# Shaping an antibody Fv against a Pasteurellaceae mobilization protein

The starting design is an antibody Fv that sits against a mostly helical surface of a mobilization protein from Pasteurellaceae. All structures and binding outcomes here are predictions, with nothing measured.

Target: MTNSKIEKLKAQLQAEIEKEEARKQKIAVKFLKVIEEKINSDTNFKNLLSSHLSDLTEKEKQLFNFIFG

Starting design: VH: QVQLQESGGGLVQPRGSLKLSCAASGFTFSGYIMNWVRQAPGKGLEWVARINKPSQGSATYYADSVRDRFTISRDDSQSMLYLQMNNLKTEDTGIYYCVRVTQVTGAFYWGQGTTLTVSS VL: DIQLTQSPSSLAVSAGEKVTMNCKSSQNLFNENIEQNLLAWYRQKPGQSPKLLIYWAKLQESGVPDRFTGSGSGTDFTLTISSVQAEDLAVYYCKQGNFPPTFGGGTKLEIK

Computed backbone of the complex, before any changes:
């Protein structure tokens, strides 16, 4: 197998890894949009979720507030 | 289905006033930051104003080009966004878009636009 | 305010060709909270409102054809259309997501 063949196969593998990562991110974003609307429309859900944030790290709380706050 | 429908555009003389409306449906309006963005004929996009959620005190922000002339407001009980425009100038001519911000992504969801023409 | 400079301002290509357009930001758009670049691409077809194509520099919005891909990070971003279709006749805008939001001047794509 030539060095050129190996470099082509490496590029193809990297491209497939990136496609799979993007697919997972898009699915996660679809779910987060559903949660955003649920938080906005259901005060009981929002309050319940917020009451369980005290166990999170400061970084995790910052992320929650950035996405949902 | 998320929908934003602007209305109230028209022809106005310089120094005149006009109020734009945007009817929202398909989402919980009070949960979202709303914006107005405009586009002069044949030109690019310019952010005009923002109004925060009621939970953020419905705070308002304006581009320098419209400060003290335009007022953004919201009626969350009717799911309506407004833009009161006073002392209009020919430079204000363009299409005005009602915009919802999806906070998760920061992306803009655009209405269909309503046209303002400021001309003698 | 963060300036976005798009290039080229216009281009014309034949259907099926690959198109690349650029957006340069005056400031780094990487957000440490979500570890994503706050850069989006919108398509505005003649007589229509802008429609989201790409968010976070690289992710396709639902319903966007696979031929649209975003790349780049920091201050340099690229929108690529791998095989241009006739319906891709439009102006393409980049937008940055910090406050206040700002837009690039647009890239007008024409199909020969």
């Amino acid at each position: 197998m030539t060095n050129s063949k190996i470099e082509k196969l490496k590029a193809q593998l990297q491209a497939e890894i990136e496609k799979e990562e993007a697919r997972k991110q898009k699915i996660a974003v679809k779910f987060l949009k559903v949660i955003e609307e649920k938080i906005n429309s259901d005060t009981n859900f929002k309050n319940l979720l917020s009451s369980h944030l005290s166990d999170l790290t400061e970084k995790e709380k910052q992320l929650f507030n950035f996405i949902f706050g | 289905q998320v929908q934003l429908q602007e209305s109230g555009g028209g022809l106005v003389q310089p120094r005149g006033s006009l109020k734009l409306s945007c009817a929202a449906s398909g989402f919980t309006f009070s949960g979202y930051i709303m914006n107005w963005v405009r586009q002069a004929p044949g030109k690019g996009l310019e952010w005009v104003a923002r109004i925060n959620k009621p939970s953020q005190g419905s705070a308002t922000y304006y581009a320098d080009s419209v400060r003290d002339r335009f007022t953004i407001s919201r009626d969350d009980s009717q799911s309506m966004l407004y833009l009161q425009m006073n002392n209009l100038k020919t430079e204000d001519t363009g299409i005005y878009y009602c915009v919802r911000v999806t906070q998760v992504t920061g992306a803009f969801y655009w209405g269909q636009g309503t046209t303002l023409t400021v001309s003698s | 305010d963060i300036q976005l400079t798009q290039s080229p301002s216009s281009l014309a290509v034949s259907a099926g060709e690959k198109v690349t357009m650029n957006c340069k930001s005056s400031q780094n758009l990487f957000n440490e909270n979500i570890e994503q670049n706050l850069l989006a691409w919108y398509r505005q077809k003649p007589g229509q409102s802008p429609k989201l194509l790409i968010y976070w520099a690289k992710l396709q919005e639902s319903g966007v054809p696979d031929r649209f891909t975003g790349s780049g990070s920091g201050t340099d971003f690229t929108l690529t259309i791998s095989s241009v279709q006739a319906e891709d006749l439009a102006v393409y805008y980049c937008k940055q997501g910090n406050f206040p939001p700002t837009f690039g001047g647009g890239t007008k794509l024409e199909i020969k």

Numbering runs sequentially along each chain, not by an antibody scheme. Binder residues are marked VH or VL, and unmarked residues are the target's.

CDR-H1 meets Glu36, Glu37, Asn40 and Ser41, while CDR-H2 reaches the terminal Gly69. CDR-H3 lies against Leu32, Lys33, Glu36, Phe66 and Ile67. CDR-L1 covers Phe66, and CDR-L2 follows the helix from Ala22 to Lys33. Each mutant is made from, and compared with, the best design so far, called the template.

## Mutant 1

VH Tyr32 rests on Glu36 and hydrogen-bonds to Glu37, VH Lys53 bonds to the Gly69 backbone, and VL Asn33 touches Phe66. What follows from VH Y32E, VH K53H and VL N33H?

The calculation disfavors this mutant. VH Glu32 holds no steady contact, VH His53 shifts to Asn40, and VL His33 meets Gln62 and Phe66. VH Gln103 also loses its bond to the Phe66 backbone. Placing an acid beside the target's glutamates may contribute.

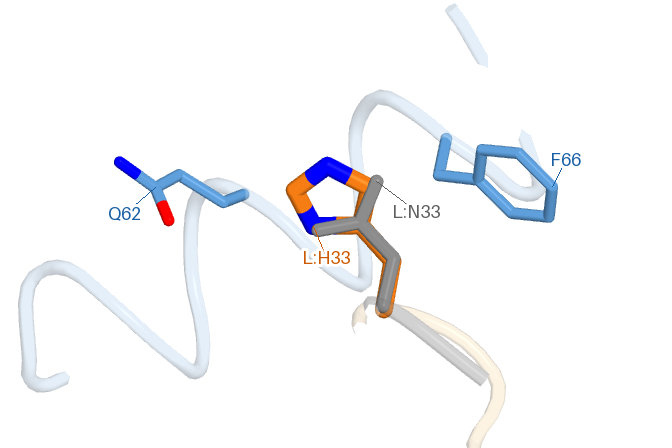
VL N33H beside Gln62 and Phe66, with the old side chain gray, the new one orange and target residues blue. These views use one predicted model apiece and draw its polar contacts as dashes; the description keeps to bonds found in a majority of the models.

## Mutant 2

VH Thr102 lies against Lys33, while VL Asn33 and VL Ile34 touch Phe66. How do VH T102V, VL N33H and VL I34L fare?

Predicted affinity is about the same, so the template stays. The existing packing persists, VL Leu34 also reaches Ile67, and VH Tyr109 gains a hydrogen bond to Lys33. Extra contacts need not bring a predicted gain.

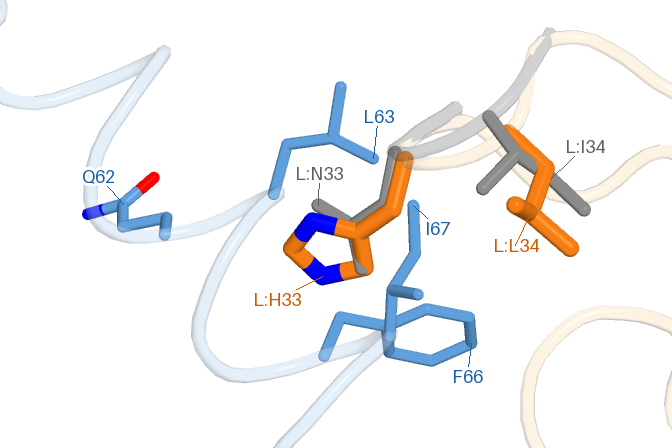
VL I34L and N33H with Gln62, Leu63, Phe66 and Ile67.

## Mutant 3

VH Gly31 hydrogen-bonds through its backbone to Asn40, and framework residue VL Tyr55 rests on Val29. What do VH G31Y and VL Y55F do?

They are predicted to impair binding severely, and no reliable pose emerges. A ring may not fit where glycine approaches the helix, though the missing VL hydroxyl could also matter.

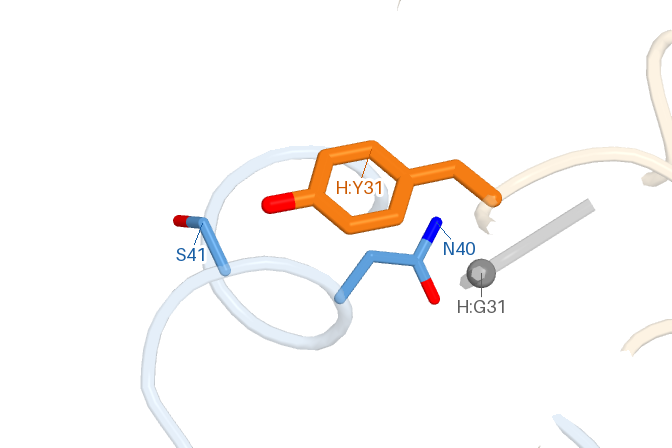
VH G31Y near Asn40 and Ser41.

## Mutant 4

VH Lys53 bonds to the Gly69 backbone, and VL Gln36 only grazes Gln25. How does the Fv respond to VH K53Y and VL Q36Y?

Predicted affinity is lower. VL Tyr36 settles against Gln25, but VH Tyr53 merely brushes Phe68 and Gly69, and VH Gln103 again loses its bond to Phe66. Lysine's long, charged side chain probably suits the target's chain end better than a ring does.

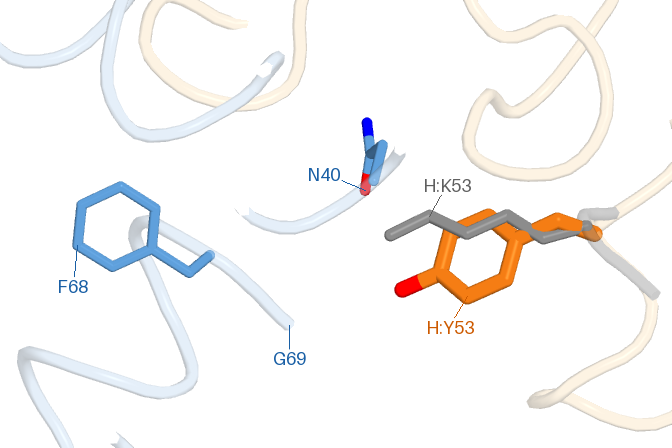
VH K53Y with Asn40, Phe68 and Gly69.

## Mutant 5

VH Gly31 bonds to Asn40, and VL Asn31 lies against Phe66. What happens with VH G31L and VL N31M?

The pair is strongly disfavored by the calculation, which cannot place the Fv with confidence. Crowding at VH 31 would fit both this result and mutant 3, but the methionine's role is unresolved.

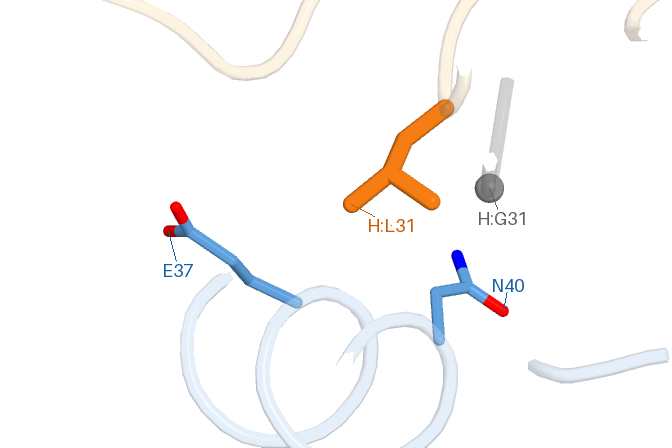
VH G31L beside Glu37 and Asn40.

## Mutant 6

VH Val104 nestles against Leu32, Glu36 and Ile67, its backbone bonding to Glu36, while VL Asn33 touches Phe66. What is the effect of VH V104R and VL N33F?

Predicted affinity is far lower, with no dependable pose. Arginine is plausibly too long and too charged for a largely hydrophobic niche, although the phenylalanine may share responsibility.

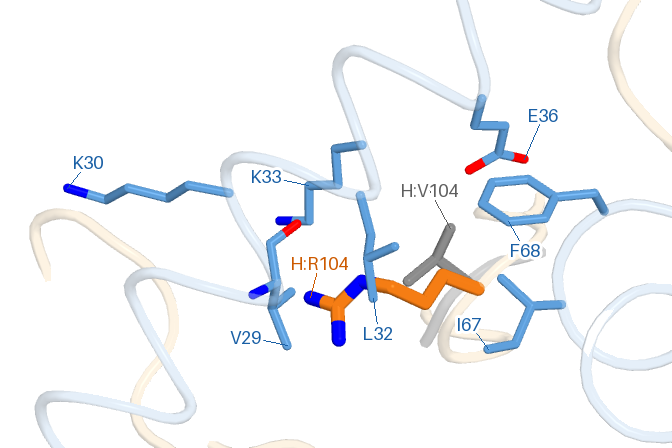
VH V104R laid onto the template's pose, among Leu32, Lys33, Glu36 and Ile67.

## Mutant 7

VH Gln103 bonds through its backbone to Glu36, reaches the Phe66 backbone and rests on Ile67. VL Ile34 touches Phe66, and VL Gln36 skims Gln25. What comes of VH Q103S, VL I34L and VL Q36S?

The set is predicted to be harmful. VH Ser103 bonds to Glu36 but gives up Phe66 and Ile67, and VH Val104 loses its backbone bond. VL Leu34 adds Ile67, while VL Ser36 has no lasting contact. Serine seems too short to bridge the target's helices.

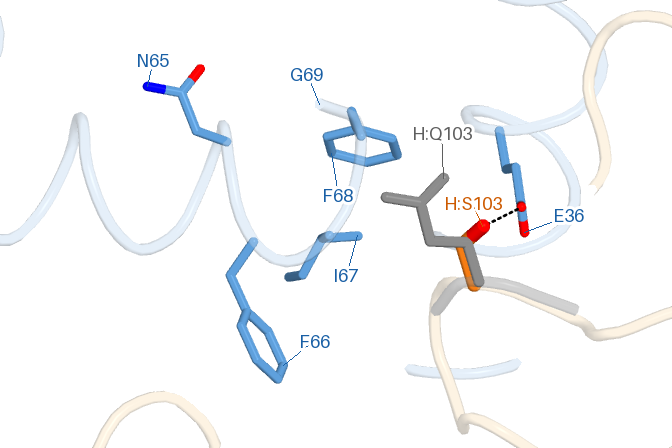
VH Q103S with Glu36, Phe66 and Ile67.

## Mutant 8

VH Phe27 grazes Glu37, VH Thr102 meets Lys33, and VL Leu59 covers Ala22, Gln25 and Lys26. How do VH F27V, VH T102W and VL L59P turn out?

The calculation heavily disfavors them and yields no trustworthy pose. Tryptophan could crowd Lys33, proline could distort CDR-L2, and losing phenylalanine could loosen CDR-H1.

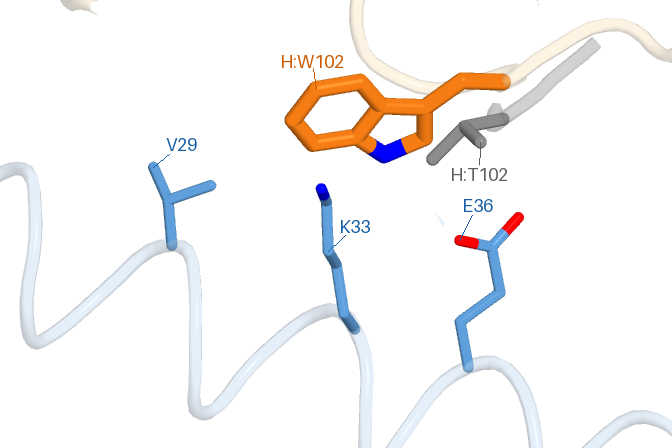
VH T102W near Val29, Lys33 and Glu36.

## Mutant 9

VH Thr28 and VH Tyr32 both hydrogen-bond to Glu37. The former also touches Asn40 and Ser41, the latter Glu36. What changes with VH T28N and VH Y32N?

These substitutions are predicted to impair binding, and the pose becomes uncertain. Asparagine can donate hydrogen bonds, but probably lacks the geometry to replace these hydroxyl-bearing residues.

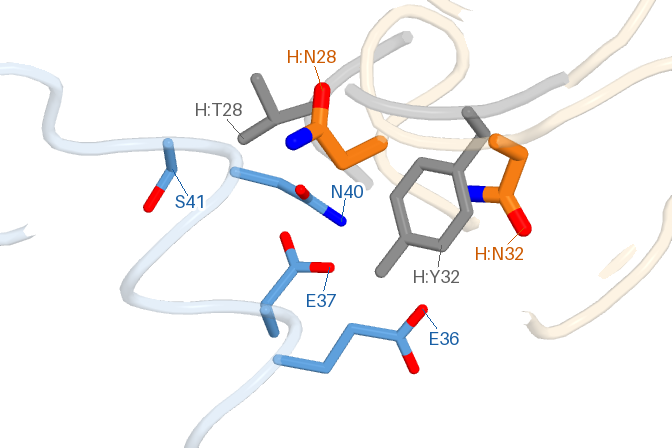
VH T28N and Y32N with Glu36, Glu37, Asn40 and Ser41.

## Mutant 10

VH Thr28 bonds to Glu37, VH Gln103 links Glu36 with Phe66 and Ile67, and VL Asn33 touches Phe66. Where do VH T28Y, VH Q103I and VL N33I lead?

Predicted affinity is much lower, and no convincing pose is found. Isoleucine cannot make glutamine's side-chain hydrogen bonds, and tyrosine holds its hydroxyl much farther out than threonine. Either could contribute, as could the VL substitution.

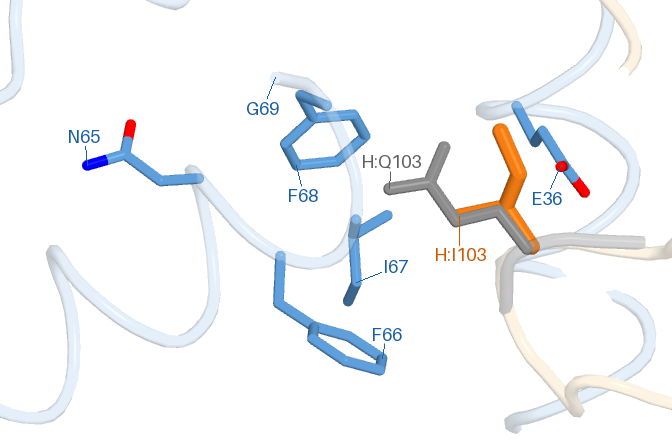
VH Q103I with Glu36, Phe66 and Ile67.

## Mutant 11

VH Thr102 rests on Lys33, VL Glu35 brushes Lys59, and VL Lys58 has no steady partner. What results from VH T102I, VL E35Q and VL K58R?

The calculation favors this mutant, which becomes the template. VH Ile102 stays on Lys33, VL Arg58 hydrogen-bonds to Gln25, and VL Gln35 keeps no stable contact. VH Tyr109 gains a bond to Lys33, as it did without benefit in mutant 2. Arginine's reach and isoleucine's fit along the lysine's carbon chain may both help.

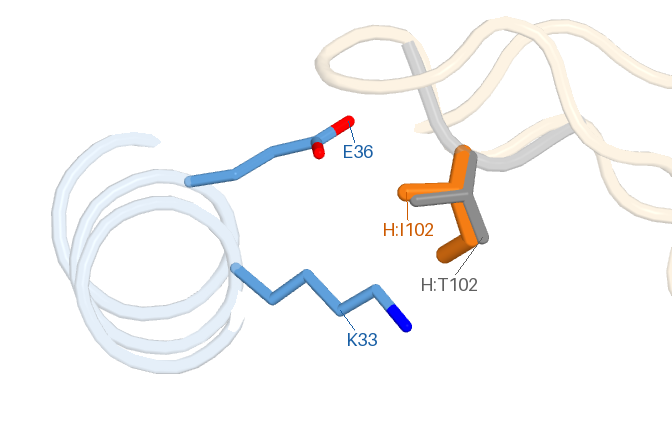
VH T102I beside Lys33 and Glu36.

## Mutant 12

VH Gly31 bonds to Asn40, VH Val104 sits among Leu32, Glu36 and Ile67, and VL Glu61 forms a salt bridge with Lys33. How do VH G31E, VH V104L and VL E61D compare?

They are predicted to be very harmful, leaving the pose unresolved. Glutamate adds bulk and charge near an acidic patch, leucine may overfill valine's niche, and aspartate may fall short of Lys33.

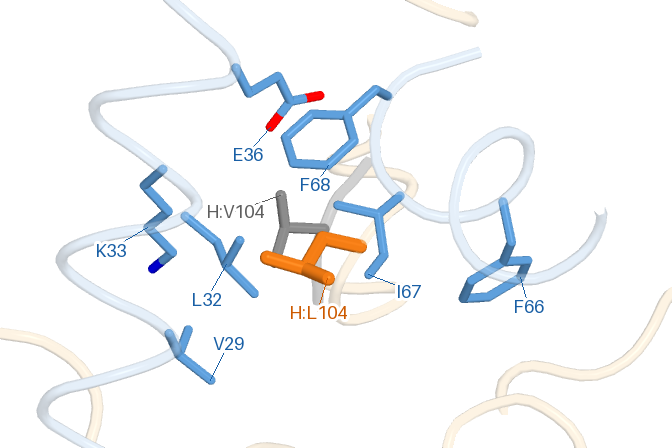
VH V104L among Leu32, Lys33, Glu36 and Ile67.

## Mutant 13

VH Gly31 bonds to Asn40, and VL Tyr55 lies on Val29. What about VH G31T with VL Y55R?

Predicted affinity drops sharply, and the Fv has no reliable placement. Even threonine may be too large at VH 31, while arginine brings positive charge to a valine flanked by Lys26 and Lys33.

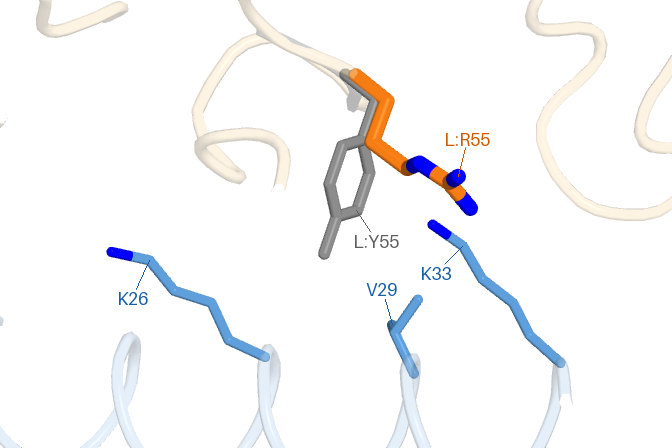
VL Y55R laid onto the template's pose, near Lys26, Val29 and Lys33.

## Mutant 14

VH Thr28 bonds to Glu37, which VH Arg100 only skims, and VL Leu59 covers Ala22, Gln25 and Lys26. What do VH T28I, VH R100Y and VL L59I bring?

The combination is predicted to impair binding greatly, with no credible pose. Removing both a hydroxyl and a positive charge near Glu37 is a plausible cause, though the altered branching at VL 59 may count too.

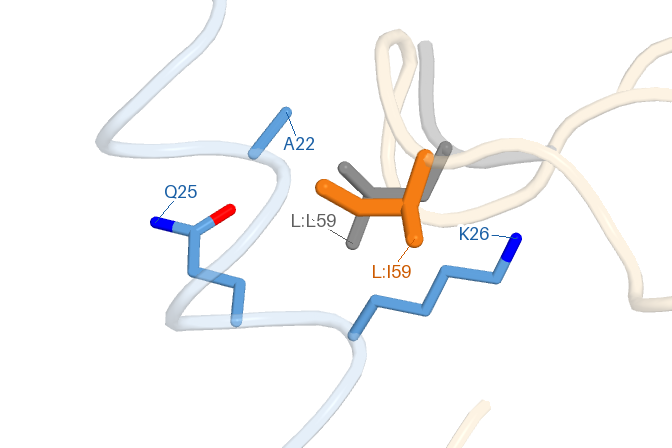
VL L59I with Ala22, Gln25 and Lys26.

## Mutant 15

VH Gly106 has no steady target contact, and VL Gln60 hydrogen-bonds to Lys26. How do VH G106Q and VL Q60E perform?

Predicted affinity is higher, and both substitutions enter the template. VL Glu60 forms a salt bridge with Lys26, while VH Gln106 just grazes Phe66. VH Gln103 gains contact with Phe68 and VL Leu38 with Phe66, although VH Val104 lets go of Glu36. Charge pairing is a likely contributor, but is not tested alone.

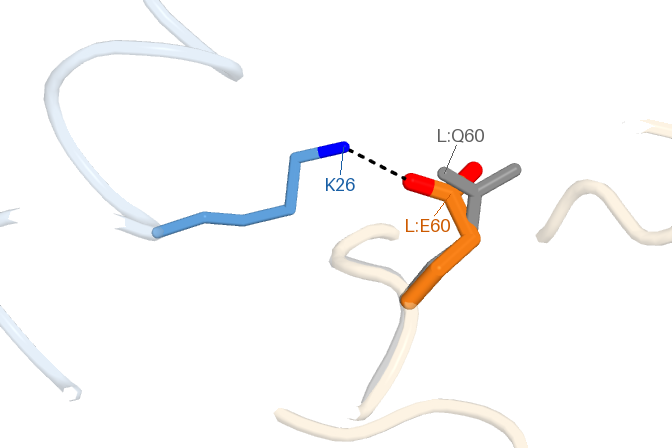
VL Q60E beside Lys26.

## Mutant 16

In the template, VH Gln56 bonds to the Gly69 backbone, VH Tyr109 bonds to Lys33, and VL Asn33 touches Phe66. What follows from VH Q56K, VH Y109W and VL N33L?

They are predicted to improve binding and are carried forward. VH Lys56 rests on Gly69, VL Leu33 covers Gln62 and Phe66, and VH Lys53 adds a bond to the Phe68 backbone. VH Trp109 has no lasting contact. Positive charge near the chain end and leucine's fit may outweigh the lost hydrogen bonds. Hydrophobicity alone is no guarantee, since mutants with phenylalanine or isoleucine at VL 33 fare poorly.

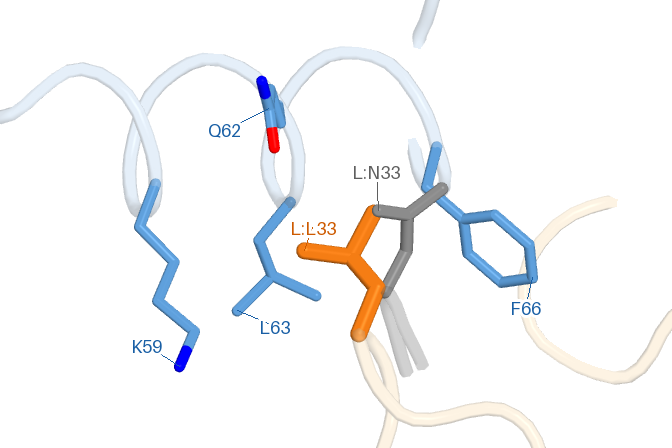
VL N33L with Lys59, Gln62, Leu63 and Phe66.

## What this target wants

Mutant 16 is the best design overall, combining VH Q56K, T102I, G106Q and Y109W with VL N33L, E35Q, K58R and Q60E. Its predicted affinity is far higher than the starting design's, and its modelled interface is moderately confident.

Final design: VH: QVQLQESGGGLVQPRGSLKLSCAASGFTFSGYIMNWVRQAPGKGLEWVARINKPSKGSATYYADSVRDRFTISRDDSQSMLYLQMNNLKTEDTGIYYCVRVIQVTQAFWWGQGTTLTVSS VL: DIQLTQSPSSLAVSAGEKVTMNCKSSQNLFNELIQQNLLAWYRQKPGQSPKLLIYWARLEESGVPDRFTGSGSGTDFTLTISSVQAEDLAVYYCKQGNFPPTFGGGTKLEIK

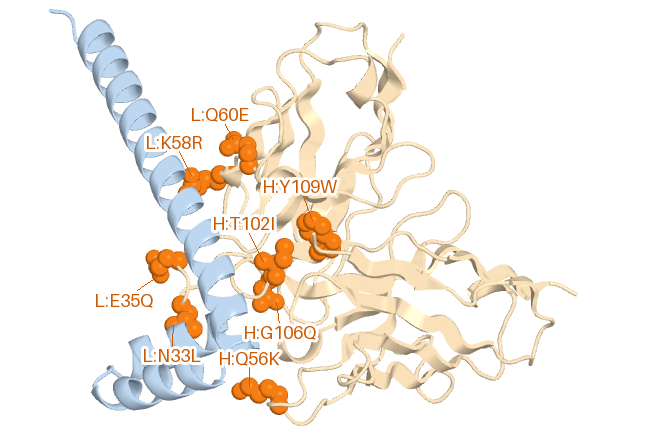
The whole final complex, with the target pale blue, the binder pale orange and side chains that differ from the start as orange spheres.

Because every mutant combines substitutions, individual preferences remain inferences. The predictions favor keeping VH Thr28 and VH Tyr32 as hydrogen-bond donors to Glu37, with VH Gly31 close against Asn40. At the target's chain end, they favor lysines at VH 53 and 56 and the long, polar VH Gln103, which finally bonds to the backbones of Asn65, Phe66 and Gly69.

For packing, they favor compact VH Val104 on Leu32 and Ile67, VH Ile102 along Lys33, and VL Leu33 and VL Ile34 over Phe66. Aromatic VL Tyr55 and VL Trp56 cover Val29, and VL Leu59 covers Ala22, Gln25 and Lys26. Glutamates at VL 60 and 61 pair with Lys26 and Lys33, while VL Arg58 reaches Gln25.

The predictions argue against adding a side chain at VH 31, enlarging VH Val104, putting rings at VH 53 or 102, shortening VH Gln103, or giving up the hydroxyls that hold Glu37.